# Designing a minibinder for a DUF2059 domain-containing protein

The target is a DUF2059 domain-containing protein.

Target sequence: MTGHVRGSRGTWQTCLALLACLSLDAMQPASAEEADDMALALVEQRNLGEGLAWLGYQVASRTATFAGIVQAVGKTEAQELVQKELQRLKPEYQAQWDRNLAAAYAHSFTAEELRSLNQGADSPSLGNRFRARNTQVSTDMKARSSELLGQFVSRALGNAEAALQH

Starting binder: MRFRGKTIEEVVEEIIDELLENQGFYMIFKRFPKDEKVIRRAIRRFLRRRGILEEVEERFDLDEVLRRIYERLREYEND

Structure prediction before any mutation:
Amino acid sequence: MTGHVRGSRGTWQTCLALLACLSLDAMQPASAEEADDMALALVEQRNLGEGLAWLGYQVASRTATFAGIVQAVGKTEAQELVQKELQRLKPEYQAQWDRNLAAAYAHSFTAEELRSLNQGADSPSLGNRFRARNTQVSTDMKARSSELLGQFVSRALGNAEAALQH
Amino acid sequence: MRFRGKTIEEVVEEIIDELLENQGFYMIFKRFPKDEKVIRRAIRRFLRRRGILEEVEERFDLDEVLRRIYERLREYEND
């Protein structure tokens, strides 16, 4: 029992680092958090993340694993097996997919722009900006989602292979 | 009917405007921009999900509509 244990915990001072981190979080602008919320609402409202399973199939069908399944059971059955597994797994991946897309929108649009889009604002200038930034959003989404998409596809292919053994 | 009295050119432009706002389509296009077969399937899927595929097939040559859309989208991918 020594005071240097308290001094060591004092100089250990994760408390100071923690306080600095908390202070930084408390100072974060509300508009950044609003943009995240508005972007997720936009993605959900307009169903912008739809097509995950269809994209997953296009990716899966170009793999050596898929070709092996085709050799085993023929093209039609291979397509059915892999598409079935992608649909079954989709609920486990859709929420994160939508959040990644929302992050891409929040990076490319302001909270006010996103709020206007959610409210159905249909001004020509806002519509033009939405279309003009689609390439940037898509590039950002591709970077944010490559690992998630790869995991989704690999798991569907593995499950389809396993199904061949029954 | 949505496309009644419209030319193929007008219909193509309307569909392109909607496609350019659809991130699901855009993600396919960005991954497979040179694979015309996949892109045409993605456009056809889009039309089906919007409930307008049958009208386009009835009023126009669907293959020609898809071809024109793809050619215009290739022009938009001007990097």

Every structure and binding effect here is predicted by computer rather than measured.

## Mutant 1

Q: How do the binder substitutions D17->N and L73->I affect the thermodynamic favourability of binding?

A: It is predicted to go up, and this mutant becomes the parent sequence. Binder position 17 only grazes target R131 before and after, and position 73 makes no lasting contact. Binder K30 gains packing against target S138, while binder Y26 loses its hydrogen bond to target T135. These contacts do not clearly explain the gain.

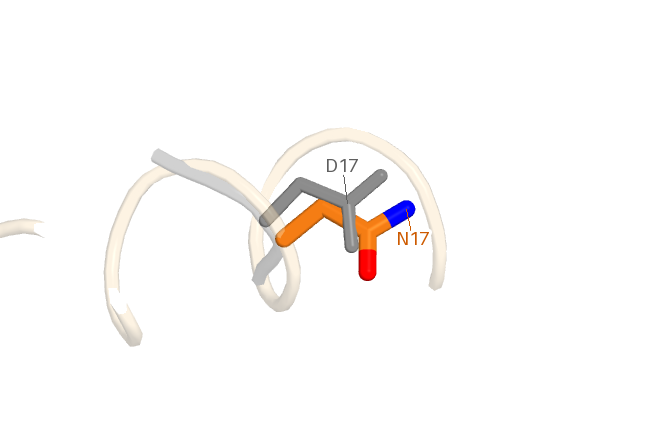
D17->N, with the old side chain gray and the new orange; target residues, blue in close-ups, are too distant to appear. Throughout, dashed lines are the polar contacts of just the one model drawn; only those that persist from model to model count as bonds in the text.

## Mutant 2

Q: True or false: with N17->R and E21->R, the binder no longer binds as well as the parent sequence.

A: True, it is predicted to bind less well. Binder E21 rests against target F130 and forms a salt bridge with target R131; arginine merely brushes them. Binder Q23 also loses its hydrogen bonding to target N134. Added positive charge near target R131 may be responsible.

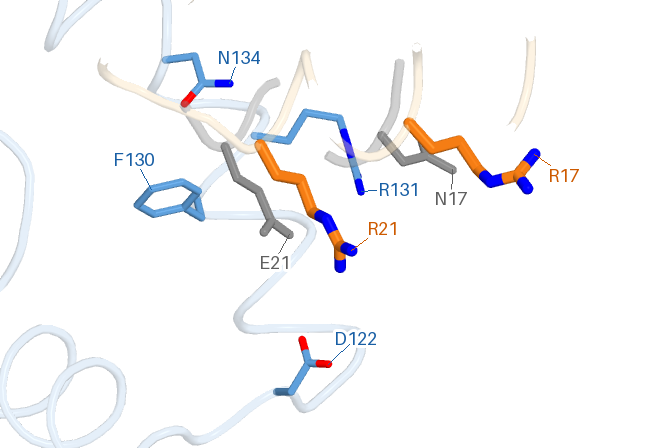
E21->R and N17->R, with target D122, F130, R131 and N134.

## Mutant 3

Q: Where does Q23->R with K30->Q belong: stronger binder, weaker binder, or no change?

A: Much weaker, by prediction, with no reliable bound arrangement. In the parent sequence, Q23 lies against target Y105 and hydrogen-bonds to target N134, while binder K30 hydrogen-bonds to target T139. A long, charged arginine may fit poorly where the glutamine sits.

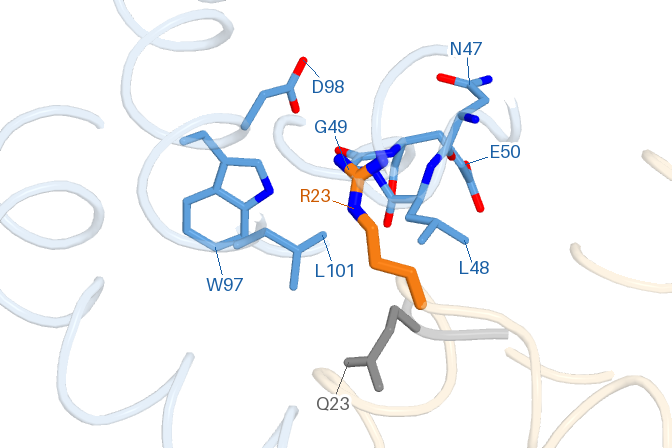
Q23->R laid onto the parent's pose, with target L48, W97 and L101.

## Mutant 4

Q: Does E21->D with R49->E improve binding, or is it a liability?

A: It's a predicted liability. Binder D21 keeps the salt bridge to target R131, but position 49, in the binder's third helix, trades its salt bridge with target E50 for a like-charge encounter. That repulsion seems the likelier cause.

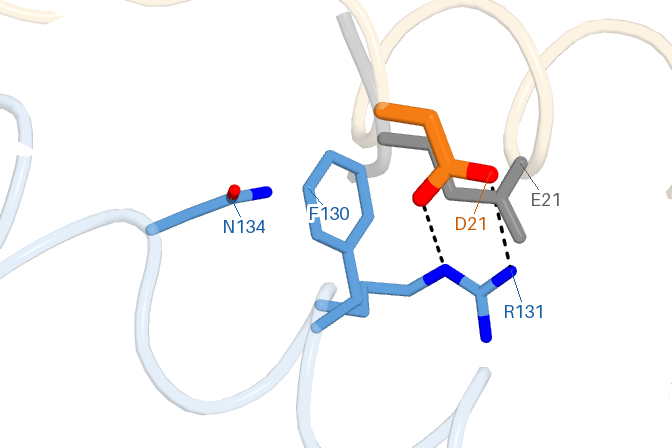
E21->D, with target F130, R131 and N134.

## Mutant 5

Q: Will the target be bound less tightly after V38->I, R49->E, R50->E and E77->F?

A: Yes, far less tightly in the prediction, which cannot place the binder with confidence. The substitutions remove the side chains that pair with target E50 (binder R49) and hydrogen-bond to target T135 (binder E77). New acids near target E50 plausibly contribute.

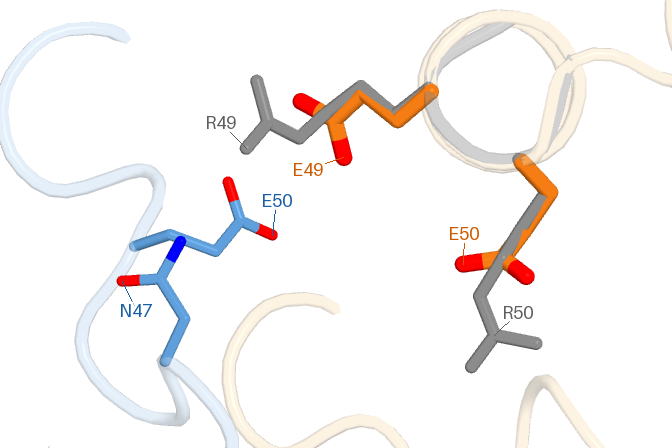
R49->E and R50->E laid onto the parent's pose, with target N47 and E50.

## Mutant 6

Q: What happens to the favourability of binding with K30->L, R45->K, R49->L and E77->R?

A: Computed favourability drops sharply, and the new contacts are uncertain. In the parent sequence, R45 and R49 form salt bridges with target E50, while K30 and E77 hydrogen-bond to target T139 and T135. Disturbing both patches together may be too much.

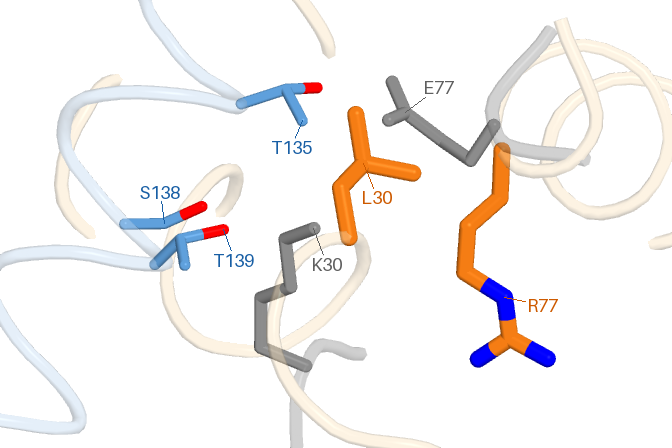
K30->L and E77->R laid onto the parent's pose, with target T135, S138 and T139.

## Mutant 7

Q: True or false: E21->D with Q23->G binds less well than the parent sequence.

A: True, predicted binding is far weaker, with no dependable docking position. Since binder D21 keeps its salt bridge in mutant 4, suspicion falls on glycine, which has no side chain to reach target Y105 or N134 and may loosen the binder's second helix.

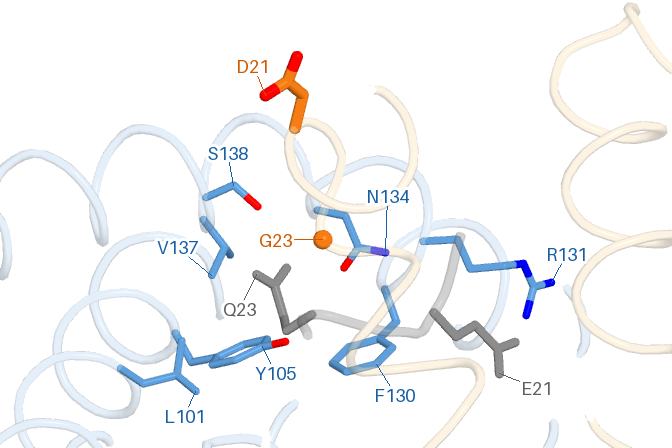
Q23->G and E21->D, with target Y105, F130, R131 and N134.

## Mutant 8

Q: Which bin fits G24->N, F32->Y, D35->G and R45->K together: stronger, weaker, or no change?

A: Far weaker, as modelled, and the binder's placement is unresolved. In the parent's loop, F32 lies against target Q58, V59 and R62, and binder D35 pairs with that arginine. Glycine cannot supply this salt bridge, though any of the substitutions could contribute.

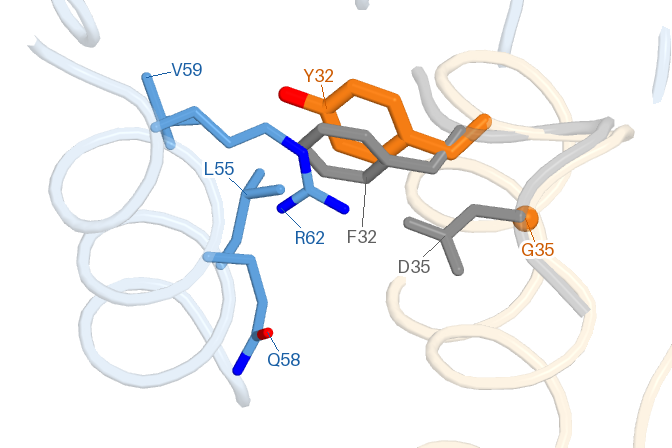
F32->Y and D35->G laid onto the parent's pose, with target Q58, V59 and R62.

## Mutant 9

Q: Is K30->E with E77->D an improvement or a liability?

A: A large predicted liability. Binder E30 keeps the hydrogen bond to target T139 but gives up lysine's contacts with target T135 and K142. In the binder's fifth helix, D77 also loses target T135, perhaps because aspartate is too short. Binder R31 stops hydrogen-bonding to target S145.

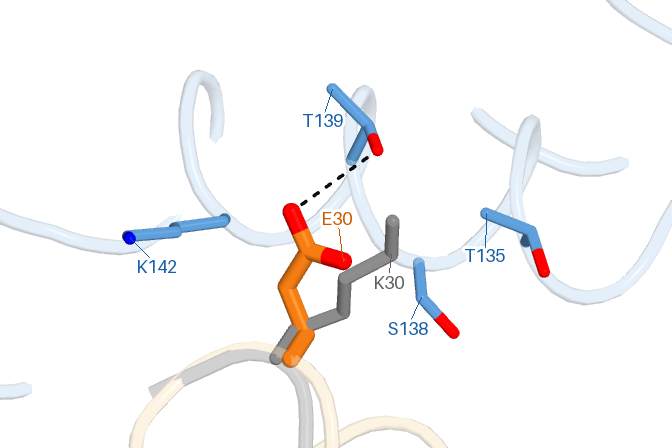
K30->E, with target T135, S138, T139 and K142.

## Mutant 10

Q: Will the target be held less tightly after Q23->Y and M27->L?

A: Yes, a much looser hold is expected, and no convincing complex emerges. Binder M27 nestles against the target's hydrophobic W97, L101 and M141. Leucine preserves that character, so the bulky tyrosine replacing binder Q23 seems the likelier problem.

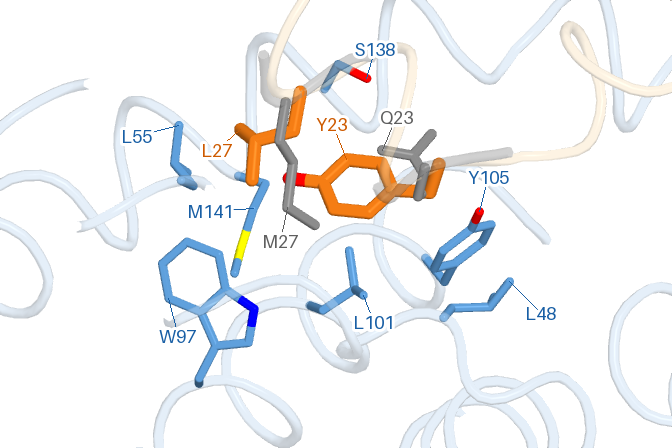
Q23->Y and M27->L, with target W97, L101, Y105 and M141.

## Mutant 11

Q: How do E21->Y, K30->L, F32->Q and R49->K affect the favourability of binding?

A: It is computed to fall steeply, leaving the bound geometry in doubt. The binder gives up the acid that pairs with target R131 and the ring that lies against target Q58, V59 and R62. Either loss could matter, but neither is isolated.

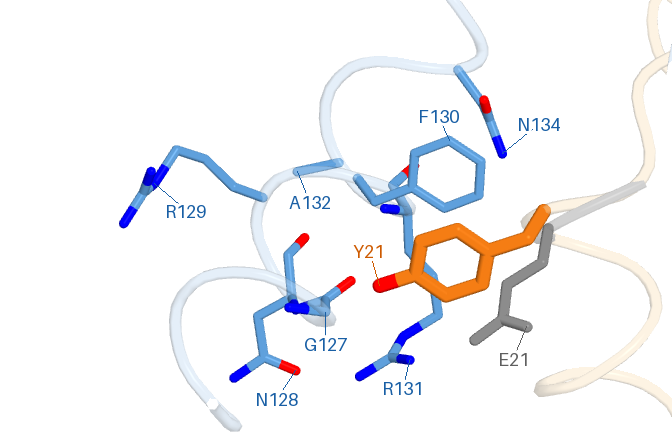
E21->Y laid onto the parent's pose, with target F130, R131 and N134.

## Mutant 12

Q: True or false: with L20->Q and R45->Y, binding falls short of the parent sequence's.

A: False; it is predicted to bind better, and becomes the parent sequence. Binder Q20 keeps the backbone hydrogen bond to target N134 and adds packing against target R131. Binder Y45 gives up the salt bridge to target E50 but stays against target W54, which may suit an aromatic neighbour. Target E50 gains packing from binder F46 and a salt bridge from binder R50.

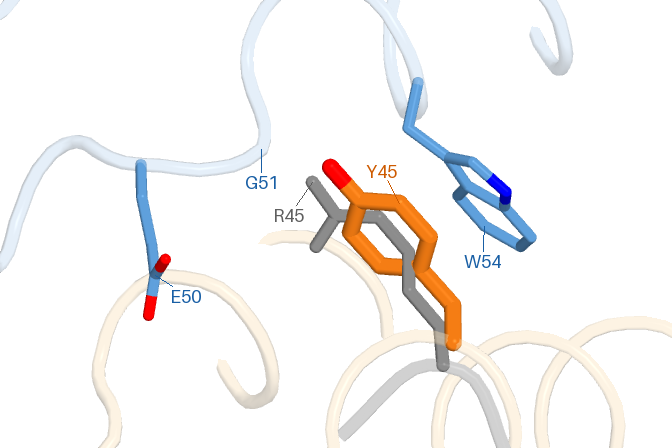
R45->Y, with target E50, G51 and W54.

## Mutant 13

Q: Stronger binder, weaker binder, or no change: which describes E21->D, M27->L, K30->E and R50->F together?

A: A stronger binder, by prediction, and the new parent sequence. Binder L27 keeps target W97 and M141 and adds target L101 and S138, perhaps filling that hydrophobic patch better. Binder E30 now reaches target K142, a complementary charge. Binder D21 retains the salt bridge to target R131, while binder position 50 loses its own to target E50.

The first three substitutions each appear in earlier, poorer mutants, so a combination's result need not apply to its members.

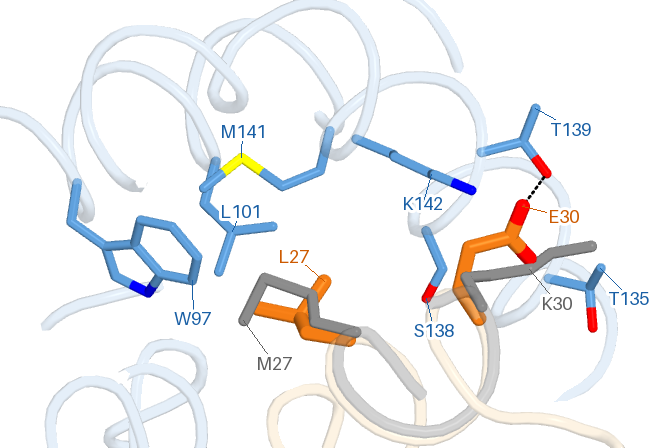
M27->L and K30->E, with target W97, L101, S138, M141 and K142.

## Mutant 14

Q: Do F32->W, R41->Q, Y45->H and F46->Y improve binding, or are they a liability?

A: They're a severe predicted liability, yielding no trustworthy structure of the complex. In the parent sequence, R41 and Y45 cover target W54, and Y45 and F46 contact target E50. Reworking that face while enlarging binder F32 may spoil the fit.

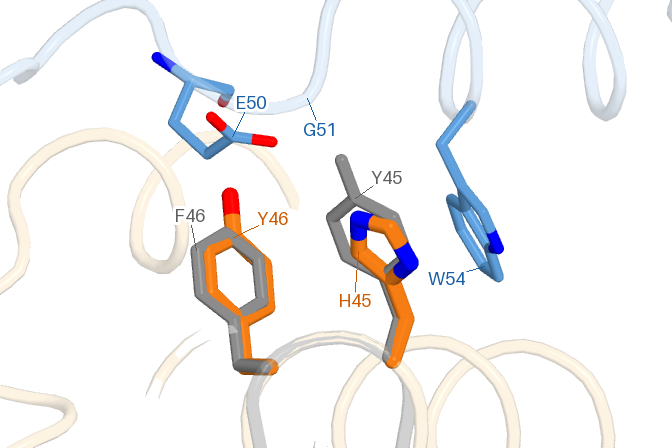
Y45->H and F46->Y laid onto the parent's pose, with target E50, G51 and W54.

## Mutant 15

Q: Will the target be bound less tightly after N17->V, E30->Q, R31->M and F32->R?

A: Yes, far less tightly, as modelled. Binder R32 loses the ring's contact with target L55 and puts positive charge beside target R62, probably causing repulsion. Binder M31 gains target W97 but loses the hydrogen bond to target S145, and binder Q30 loses the one to target T139.

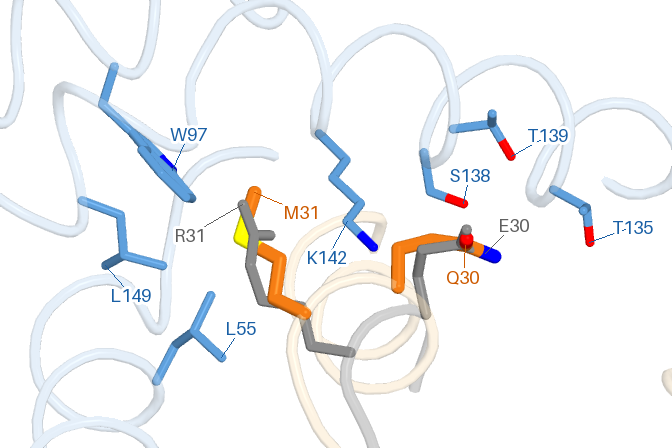
R31->M and E30->Q, with target L55, W97, T139 and K142.

## Mutant 16

Q: How does binding favourability respond to Y26->Q, F32->L, A42->K and F46->M?

A: It is predicted to drop greatly, with no settled binding mode. The binder loses the rings that meet target N134 (binder Y26), L55, Q58 and R62 (binder F32), and E50 (binder F46). Lysine may also crowd target W54 where the binder's small A42 sits.

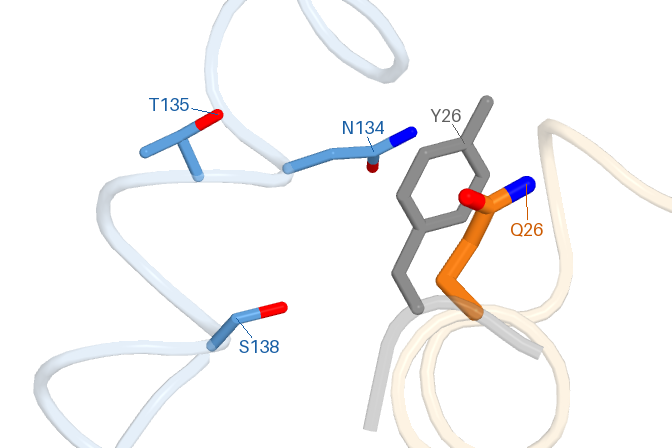
Y26->Q, with target N134, T135 and S138.

## Mutant 17

Q: True or false: R4->K with Q23->M no longer matches the parent sequence in binding.

A: True, it is expected to bind less well. Binder position 4 makes no lasting contact either way. Binder M23 still packs in the same site but lacks glutamine's hydrogen bonds to target Y105 and the backbone of target N134. Binder L27 also loses target W97 and L101.

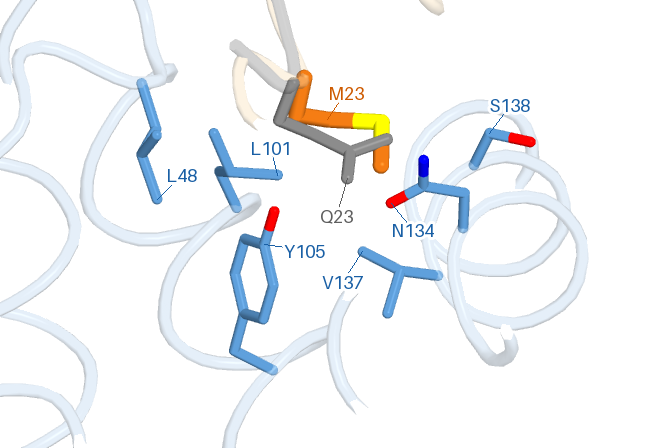
Q23->M, with target L101, Y105, N134 and V137.

## Mutant 18

Q: Does Q23->M with R41->K improve binding, or is it a liability?

A: It's a predicted liability. Binder K41 only skims target W54, where arginine packs, and the losses at binder positions 23 and 27 recur. Similar results with different partners suggest that methionine's packing cannot replace glutamine's hydrogen bonds.

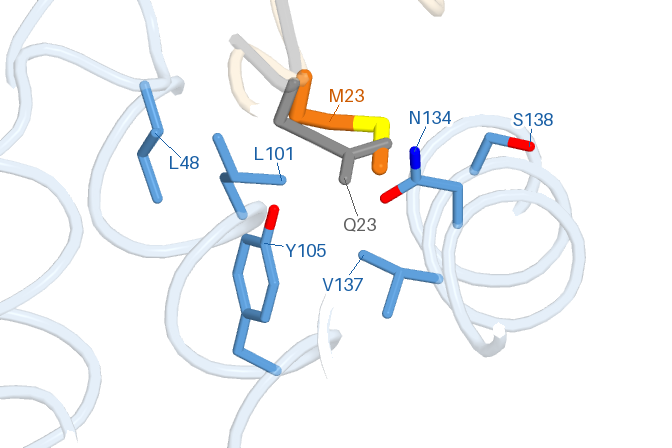
Q23->M, with target L48, Y105, N134 and S138.

## What this target wants from a binder

The best design is mutant 13, predicted to bind far better than the start. It carries D17->N, L20->Q, E21->D, M27->L, K30->E, R45->Y, R50->F and L73->I.

Final binder: MRFRGKTIEEVVEEIINELQDNQGFYLIFERFPKDEKVIRRAIRYFLRRFGILEEVEERFDLDEVLRRIYERIREYEND

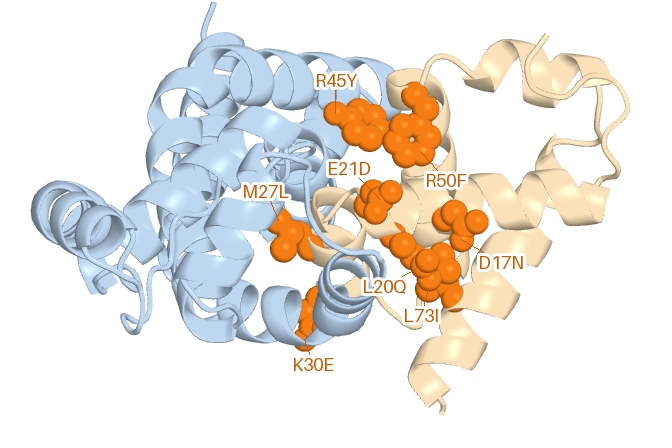
The final complex, with the target pale blue, the binder pale orange and side chains that differ from the start as orange spheres.

Every mutant combines substitutions, so single-position preferences are inferences. In the binder's second helix, the predictions favour Q23 for hydrogen bonding to target Y105 and N134, and a hydrophobic residue such as L27 against target W97, L101 and M141. Binder Y26, E30 and R31 line the target helix from N134 to L149.

On one flank, they favour an acid at binder position 21 for target R131, with binder Q20 alongside, and binder E77 for target T135. On the other, they favour binder F32 and D35 beside target R62; binder I28, R41, a small A42 and an aromatic Y45 around target W54; and binder F46 and a positive R49 at target E50.

The predictions argue against replacing binder Q23 or F32, and against placing like charges beside target E50, R62 or R131.